# Designing a nanobody against a TonB C-terminal domain-containing protein

The target was a TonB C-terminal domain-containing protein from Acidobacteriota.

Target sequence: MRSGVLYLAFILALSFHLAHAQNTTVSSSSERKVSSRVAPVYPELARKMHIHGVVKVEATVRPNGSVKSSRVLGGSPVLVEAAQDAVSKWKFEQAQSETTEIVQVGFEGSQ

Starting nanobody, numbered sequentially: QVQLQESGGGLVQAGGSLRLSCAASGNTFSVRFIGWYRQAPGKEREFVAAIQRSGNLYYADSVKGRFTISRDNAKNTVYLQMNSLKPEDTAVYYCASLRNAYWGQGTQVTVSS

The two are predicted to dock like this:
């Protein structure tokens, strides 16, 4: 009877720790600092149409701080490629492993 | 310079389908990000859909689930498949290079009830 209870508690505790660790792991990649920024080029169409706003970009960053790839999480379609082009030239602080970083790229009106 | 030529517009009954084509010529930089806008009489041009050379897709909420944008990079052509058409989709449809503000001449789409 005690052996069966011990196995159940071990399994439940292991499952809880694994789930907890997975949640913690997901949250740990968001705090890597940017060491060098490149400003985006305001797209001509966006300027002519007076489109402004913020593009949210998810960057995959190599251990050495260079950007490996990116995808857009949100923003005006006319701005998204300019934001990705800029982020592709950013540098982040070095880390021990590849990380995923969420950054925002702003486009103010050019009136 | 970039030149954009739309085709495939016409008259269709509500619930029908049309496929628009946008043939692009020019440097590869300018054809990386091509989209569709539309303009109904008395209204401003509004965004419909766009596609990056990488395959990333963007849609206006009003057309999601009904329109599909695609591209054939070998032909430098972008397609807009328009299904479940509504009278509200009636407009002149323009192809555009989103990077540098080149526009095609437009193609008329008319959806009758």

All structures and effects on binding here were computed predictions, and none was measured.

## Phenylalanine in place of Tyr58

The first variant removed the hydroxyl from Tyr58 in the nanobody's CDR2. The starting design had no reliable placement on the target, so this residue had no known partners. Predicted affinity fell. The variant could not be placed reliably either, leaving no contacts to explain the drop.

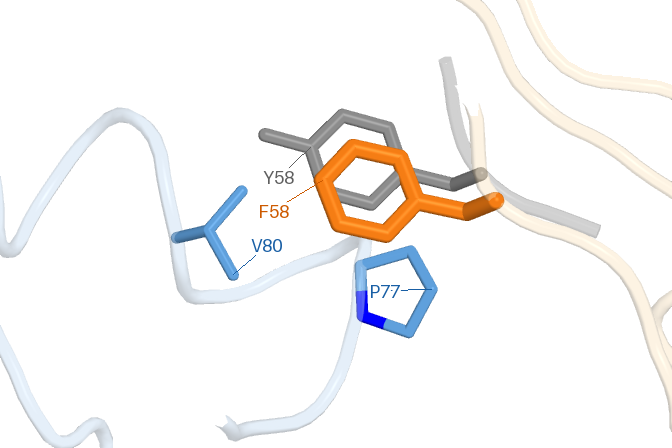
Phenylalanine in place of Tyr58 near target Pro77 and Val80, with the old side chain in gray, the new one in orange and target residues in blue. The close-ups each come from a single predicted structure, whose polar contacts are dashed; a bond that most other predictions lack is treated as absent in the text.

## Phenylalanine in place of Leu98

Leu98, in CDR3, likewise had no established contacts when phenylalanine replaced it. This variant was a better predicted binder and became the parent, the design on which further substitutions were made. It adopted a credible pose, with Phe98 against the target's Leu45 and Val78. The broad ring probably gave the loop a hydrophobic anchor between these helical residues.

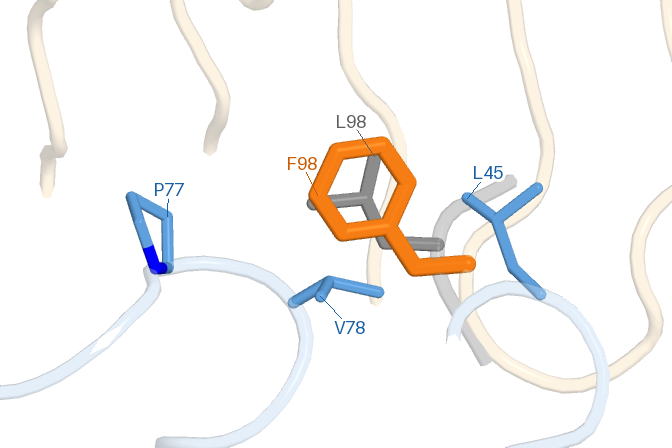
Phenylalanine in place of Leu98, with target Leu45, Pro77 and Val78.

## Serine in place of Asn100

Asn100 in CDR3, which only grazed the target's Glu44, was shortened to serine. Predicted affinity held steady, and the parent stayed. Serine brushed Glu44 just as lightly, suggesting that neither side chain contributed much here.

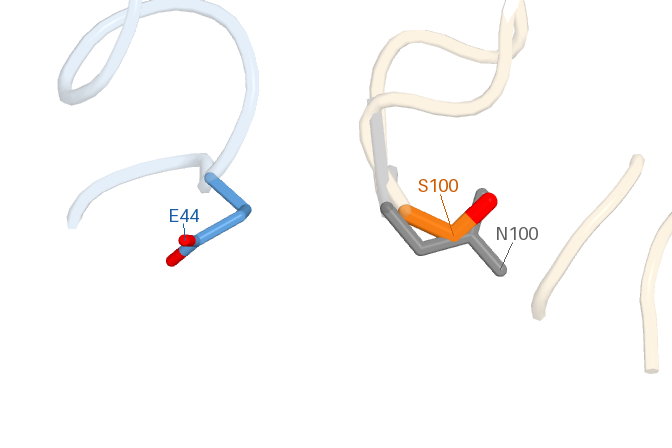
Serine in place of Asn100, beside target Glu44.

## Phenylalanine in place of Asn100

The same asparagine, at the fringe of target Glu44, was next exchanged for phenylalanine. The variant was predicted to bind about as well as the parent and was not kept.

The ring hardly reached Glu44. Elsewhere, the nanobody's Gln52 hydrogen-bonded to target Gln84, and the backbones of Phe98 and Arg99 bonded to those of target Leu45 and Glu44. Arg99 lost a salt bridge to target Glu81, so gains and losses may have cancelled.

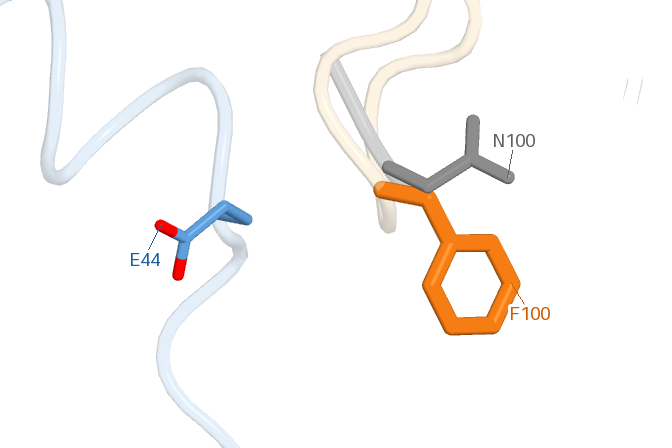
Phenylalanine in place of Asn100, beside target Glu44.

## Glycine in place of Ala101

Ala101 in CDR3 rested against the target's Glu44, Leu45 and Lys48, and glycine removed its methyl group. Predicted affinity rose sharply, making this the new parent.

The Gly101 backbone hydrogen-bonded to Lys48, while Phe98 and Arg99 gained backbone-to-backbone bonds with Leu45 and Glu44. Glycine's small size and flexibility probably let the loop settle closer to the helix.

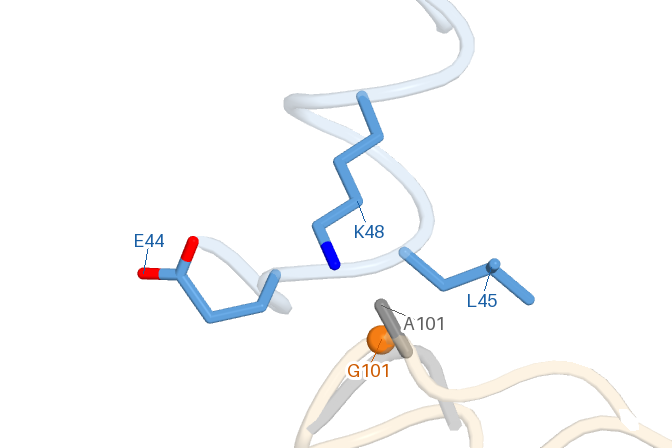
Glycine in place of Ala101, with target Glu44, Leu45 and Lys48.

## Arginine in place of Phe33

Phe33 in CDR1 lay against the target's Pro77, Val80 and Glu81 before arginine replaced it. The result was a much poorer predicted binder and was discarded. It no longer had a dependable pose. Despite the acidic Glu81 nearby, a long, charged side chain may have been hard to accommodate against proline and valine.

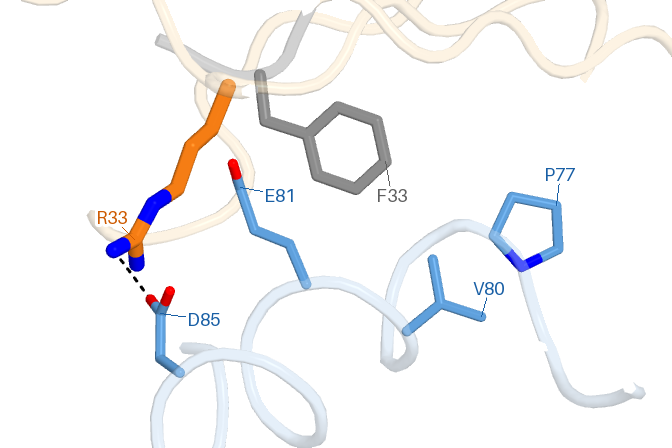
Arginine in place of Phe33, with target Pro77, Val80, Glu81 and Asp85.

## Tyrosine in place of Phe98

Tyrosine added a hydroxyl to the nanobody's Phe98, which touched target Leu45, Pro77 and Val78 and shared a backbone hydrogen bond with Leu45. Predicted affinity fell steeply, so phenylalanine stayed.

Tyr98 lost Pro77, although it added a backbone bond to target Glu44 and the nanobody's Arg53 gained bonds to target Glu81 and Asp85. The polar hydroxyl probably suited this hydrophobic patch poorly.

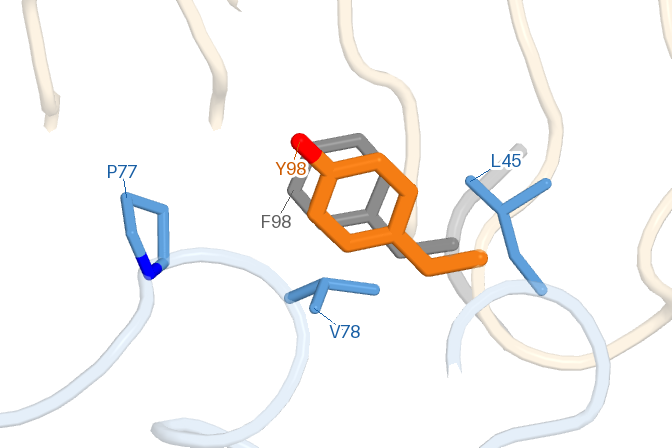
Tyrosine in place of Phe98, with target Leu45, Pro77 and Val78.

## Serine in place of Asn100, alongside Gly101

Serine was tried again at position 100, where the parent's asparagine now skimmed target Glu44 and Lys48. This time the variant was predicted to bind better, and it was carried forward.

Serine made the same faint contacts, while the nanobody's Gln52 came to rest on target Glu81. That does not clearly explain the gain, but the two serine results suggest that a substitution's value can depend on its neighbors, here Gly101.

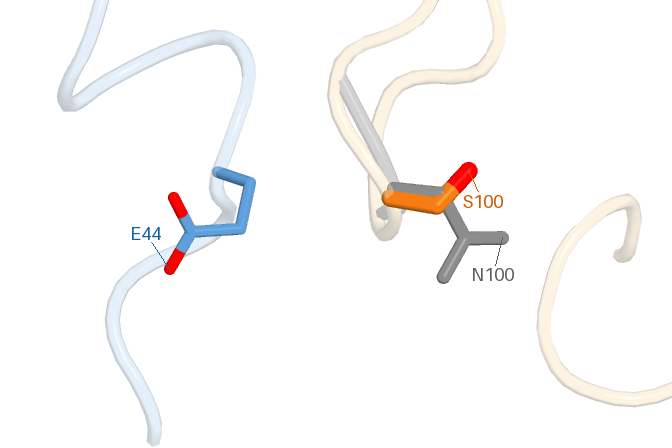
Serine in place of Asn100 in the Gly101 parent, beside target Glu44.

## Tryptophan in place of Ser100

The new serine, barely within reach of target Glu44 and Lys48, gave way to tryptophan. This variant was predicted to bind far worse and was dropped.

Trp100 only brushed Glu44. The nanobody's Arg53 gained bonds to target Glu81 and Asp85, but Phe33 lost target Pro77. Phenylalanine had been tolerated at position 100 before Gly101 arrived, so perhaps the larger ring, or a more closely seated loop, made bulk costly.

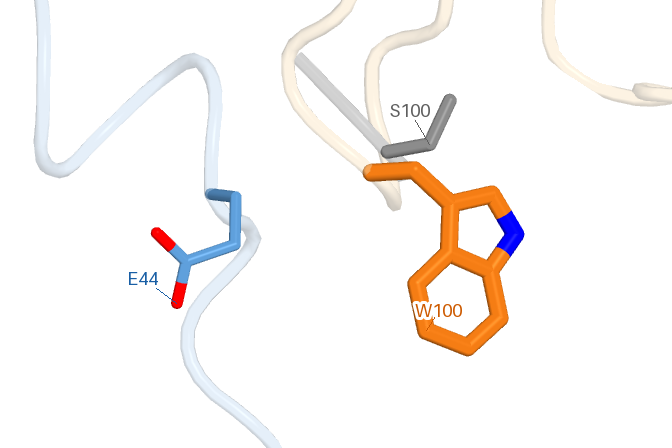
Tryptophan in place of Ser100, beside target Glu44.

## Alanine in place of Phe33 and glutamine in place of Tyr58

Two of the nanobody's aromatic residues changed together: Phe33, which touched target Pro77, Val80 and Glu81, became alanine, and Tyr58, which touched Val80, became glutamine. Predicted affinity rose, and both substitutions entered the parent.

Ala33 packed against Glu81 and hydrogen-bonded to it through its backbone, while Gln58 met Pro77. The nanobody's Gln52 left Glu81 to lie against Val80 and bond to the Pro77 backbone, and framework Tyr37 reached target Leu45. Removing the rings may have allowed a closer fit, though neither substitution can be credited alone.

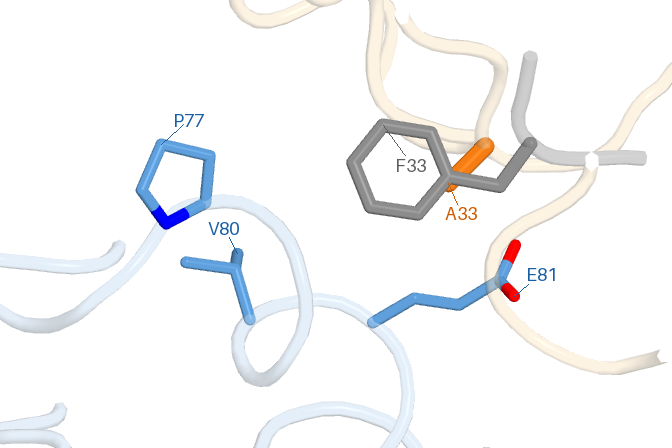
Alanine in place of Phe33, with target Pro77, Val80 and Glu81.

## Tyrosine in place of Gln52

Tyrosine replaced Gln52 in CDR2, which hydrogen-bonded to the target's Pro77 backbone and touched Val80. Predicted affinity was essentially unchanged, and glutamine was retained.

Tyr52 preserved both interactions and also touched target Glu81, to which the nanobody's Arg53 gained a backbone bond. Either side chain could apparently do the job of donating a hydrogen bond while covering Val80.

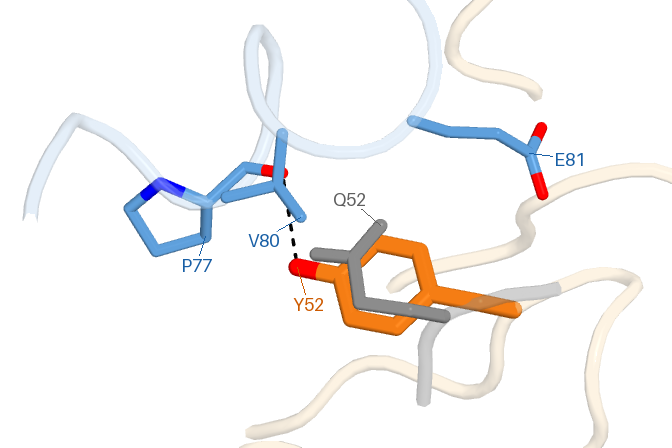
Tyrosine in place of Gln52, with target Pro77, Val80 and Glu81.

## Methionine in place of Phe98

Flexible methionine replaced the nanobody's Phe98 ring, which spanned target Leu45, Pro77 and Val78. Predicted affinity dropped a long way, and the parent stood.

Met98 kept Leu45 and Val78 but missed Pro77. In CDR1, Arg32 lost its salt bridges to target Glu81 and Asp85, and Ala33 lost its bond to Glu81, although Arg53 in CDR2 gained one. An incompletely filled patch may have unsettled the wider interface.

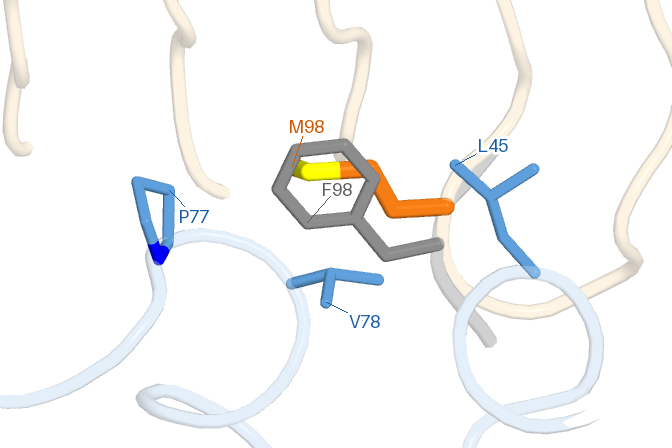
Methionine in place of Phe98, with target Leu45, Pro77 and Val78.

## Leucine in place of Phe98

Another variant restored the original leucine where Phe98 contacted those same target residues. It was a far poorer predicted binder and was set aside.

Leu98 retained only the backbone bond to target Leu45. The same CDR1 bonds disappeared, while Arg53 formed a salt bridge with target Glu81. Hydrophobicity alone seemed insufficient: of the residues tried, only phenylalanine also reached Pro77.

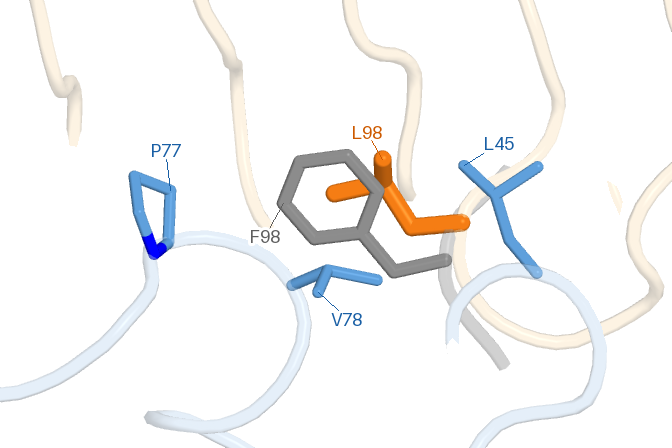
Leucine in place of Phe98, with target Leu45, Pro77 and Val78.

## Valine in place of Gln58

Gln58 in CDR2, which leaned on target Pro77, was changed to valine. The variant was predicted to bind much worse, so glutamine remained.

Valine still touched Pro77, and the nanobody's Arg53 gained bonds to target Glu81. However, Arg32 lost its salt bridges to Glu81 and Asp85, and Ala33 no longer packed against Glu81. The short, branched side chain may have shifted the pose, but its own contacts do not explain the loss.

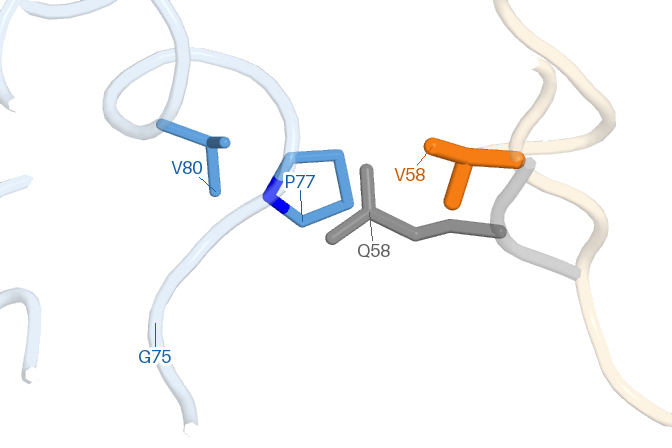
Valine in place of Gln58, with target Gly75, Pro77 and Val80.

## Serine in place of Ala33 and valine in place of Ala50

Serine replaced the nanobody's Ala33, which packed against and bonded to target Glu81, while valine replaced Ala50 in CDR2, which grazed target Pro77. Predicted affinity fell, and neither was kept.

Ser33 added a side-chain hydrogen bond to Glu81, and Val50 made no lasting target contact. The nanobody's Gln52 and Arg53 also gained contact with Glu81, but Arg32 lost its salt bridges and Tyr37 lost target Leu45. Those losses may have outweighed the gains, and either substitution could have been responsible.

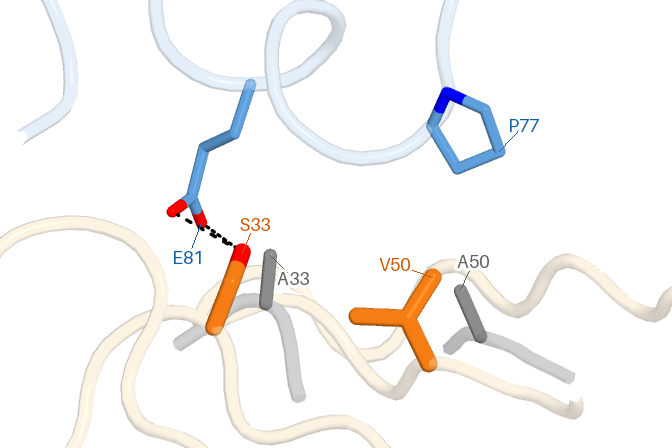
Serine in place of Ala33 and valine in place of Ala50, with target Pro77 and Glu81.

## Histidine in place of Ala96

Ala96, at the base of CDR3, sat against target Leu45 and was exchanged for histidine. Predicted affinity fell heavily, and the substitution was rejected. No reliable pose remained, plausibly because a polar ring could not fit where a methyl group had met the leucine.

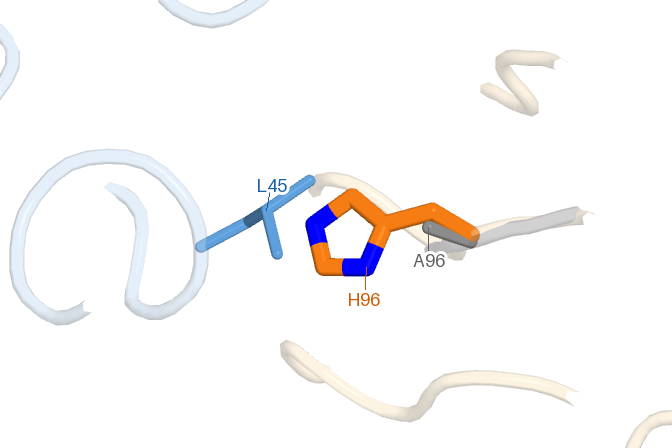
Histidine in place of Ala96 near target Leu45, with the variant laid onto the earlier design's pose.

## The resulting design and the target's preferences

The best design carried Ala33, Gln58, Phe98, Ser100 and Gly101. It had a confidently modelled interface and was predicted to bind far better than the start.

Final sequence: QVQLQESGGGLVQAGGSLRLSCAASGNTFSVRAIGWYRQAPGKEREFVAAIQRSGNLQYADSVKGRFTISRDNAKNTVYLQMNSLKPEDTAVYYCASFRSGYWGQGTQVTVSS

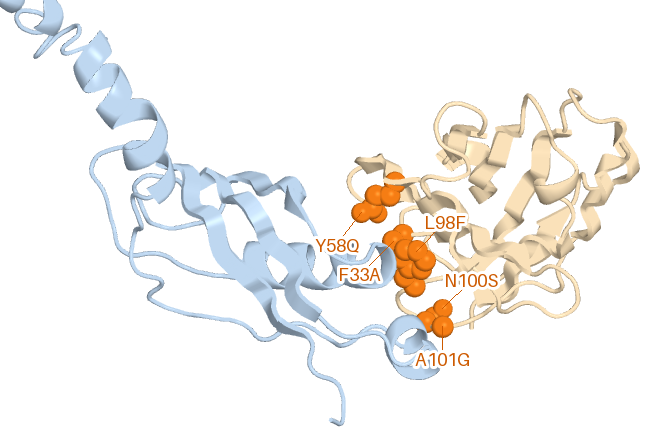
The final complex, with the target in pale blue, the nanobody in pale orange and side chains that differ from the start as orange spheres.

The predictions favored a hydrophobic center with phenylalanine at nanobody position 98, spanning target Leu45, Pro77 and Val78. Small Ala96 also met Leu45, while framework Tyr37 and Trp103 covered target Leu45 and Met49, and Phe47 touched Pro77. Serine at 100 and glycine at 101 suited a CDR3 whose backbone bonded to target Glu44, Leu45 and Lys48.

On the acidic side, the favored design paired Arg32 with target Glu81 and Asp85, and Arg53 with Asp85. Alanine at 33 worked together with glutamine at 58, and position 52 accepted glutamine or tyrosine.

The predictions argued against tyrosine, methionine or leucine at 98, histidine at 96, tryptophan at 100, arginine at 33 and valine at 58. Extra polar contacts elsewhere did not rescue variants that loosened the packing at position 98 or lost the Arg32 salt bridges.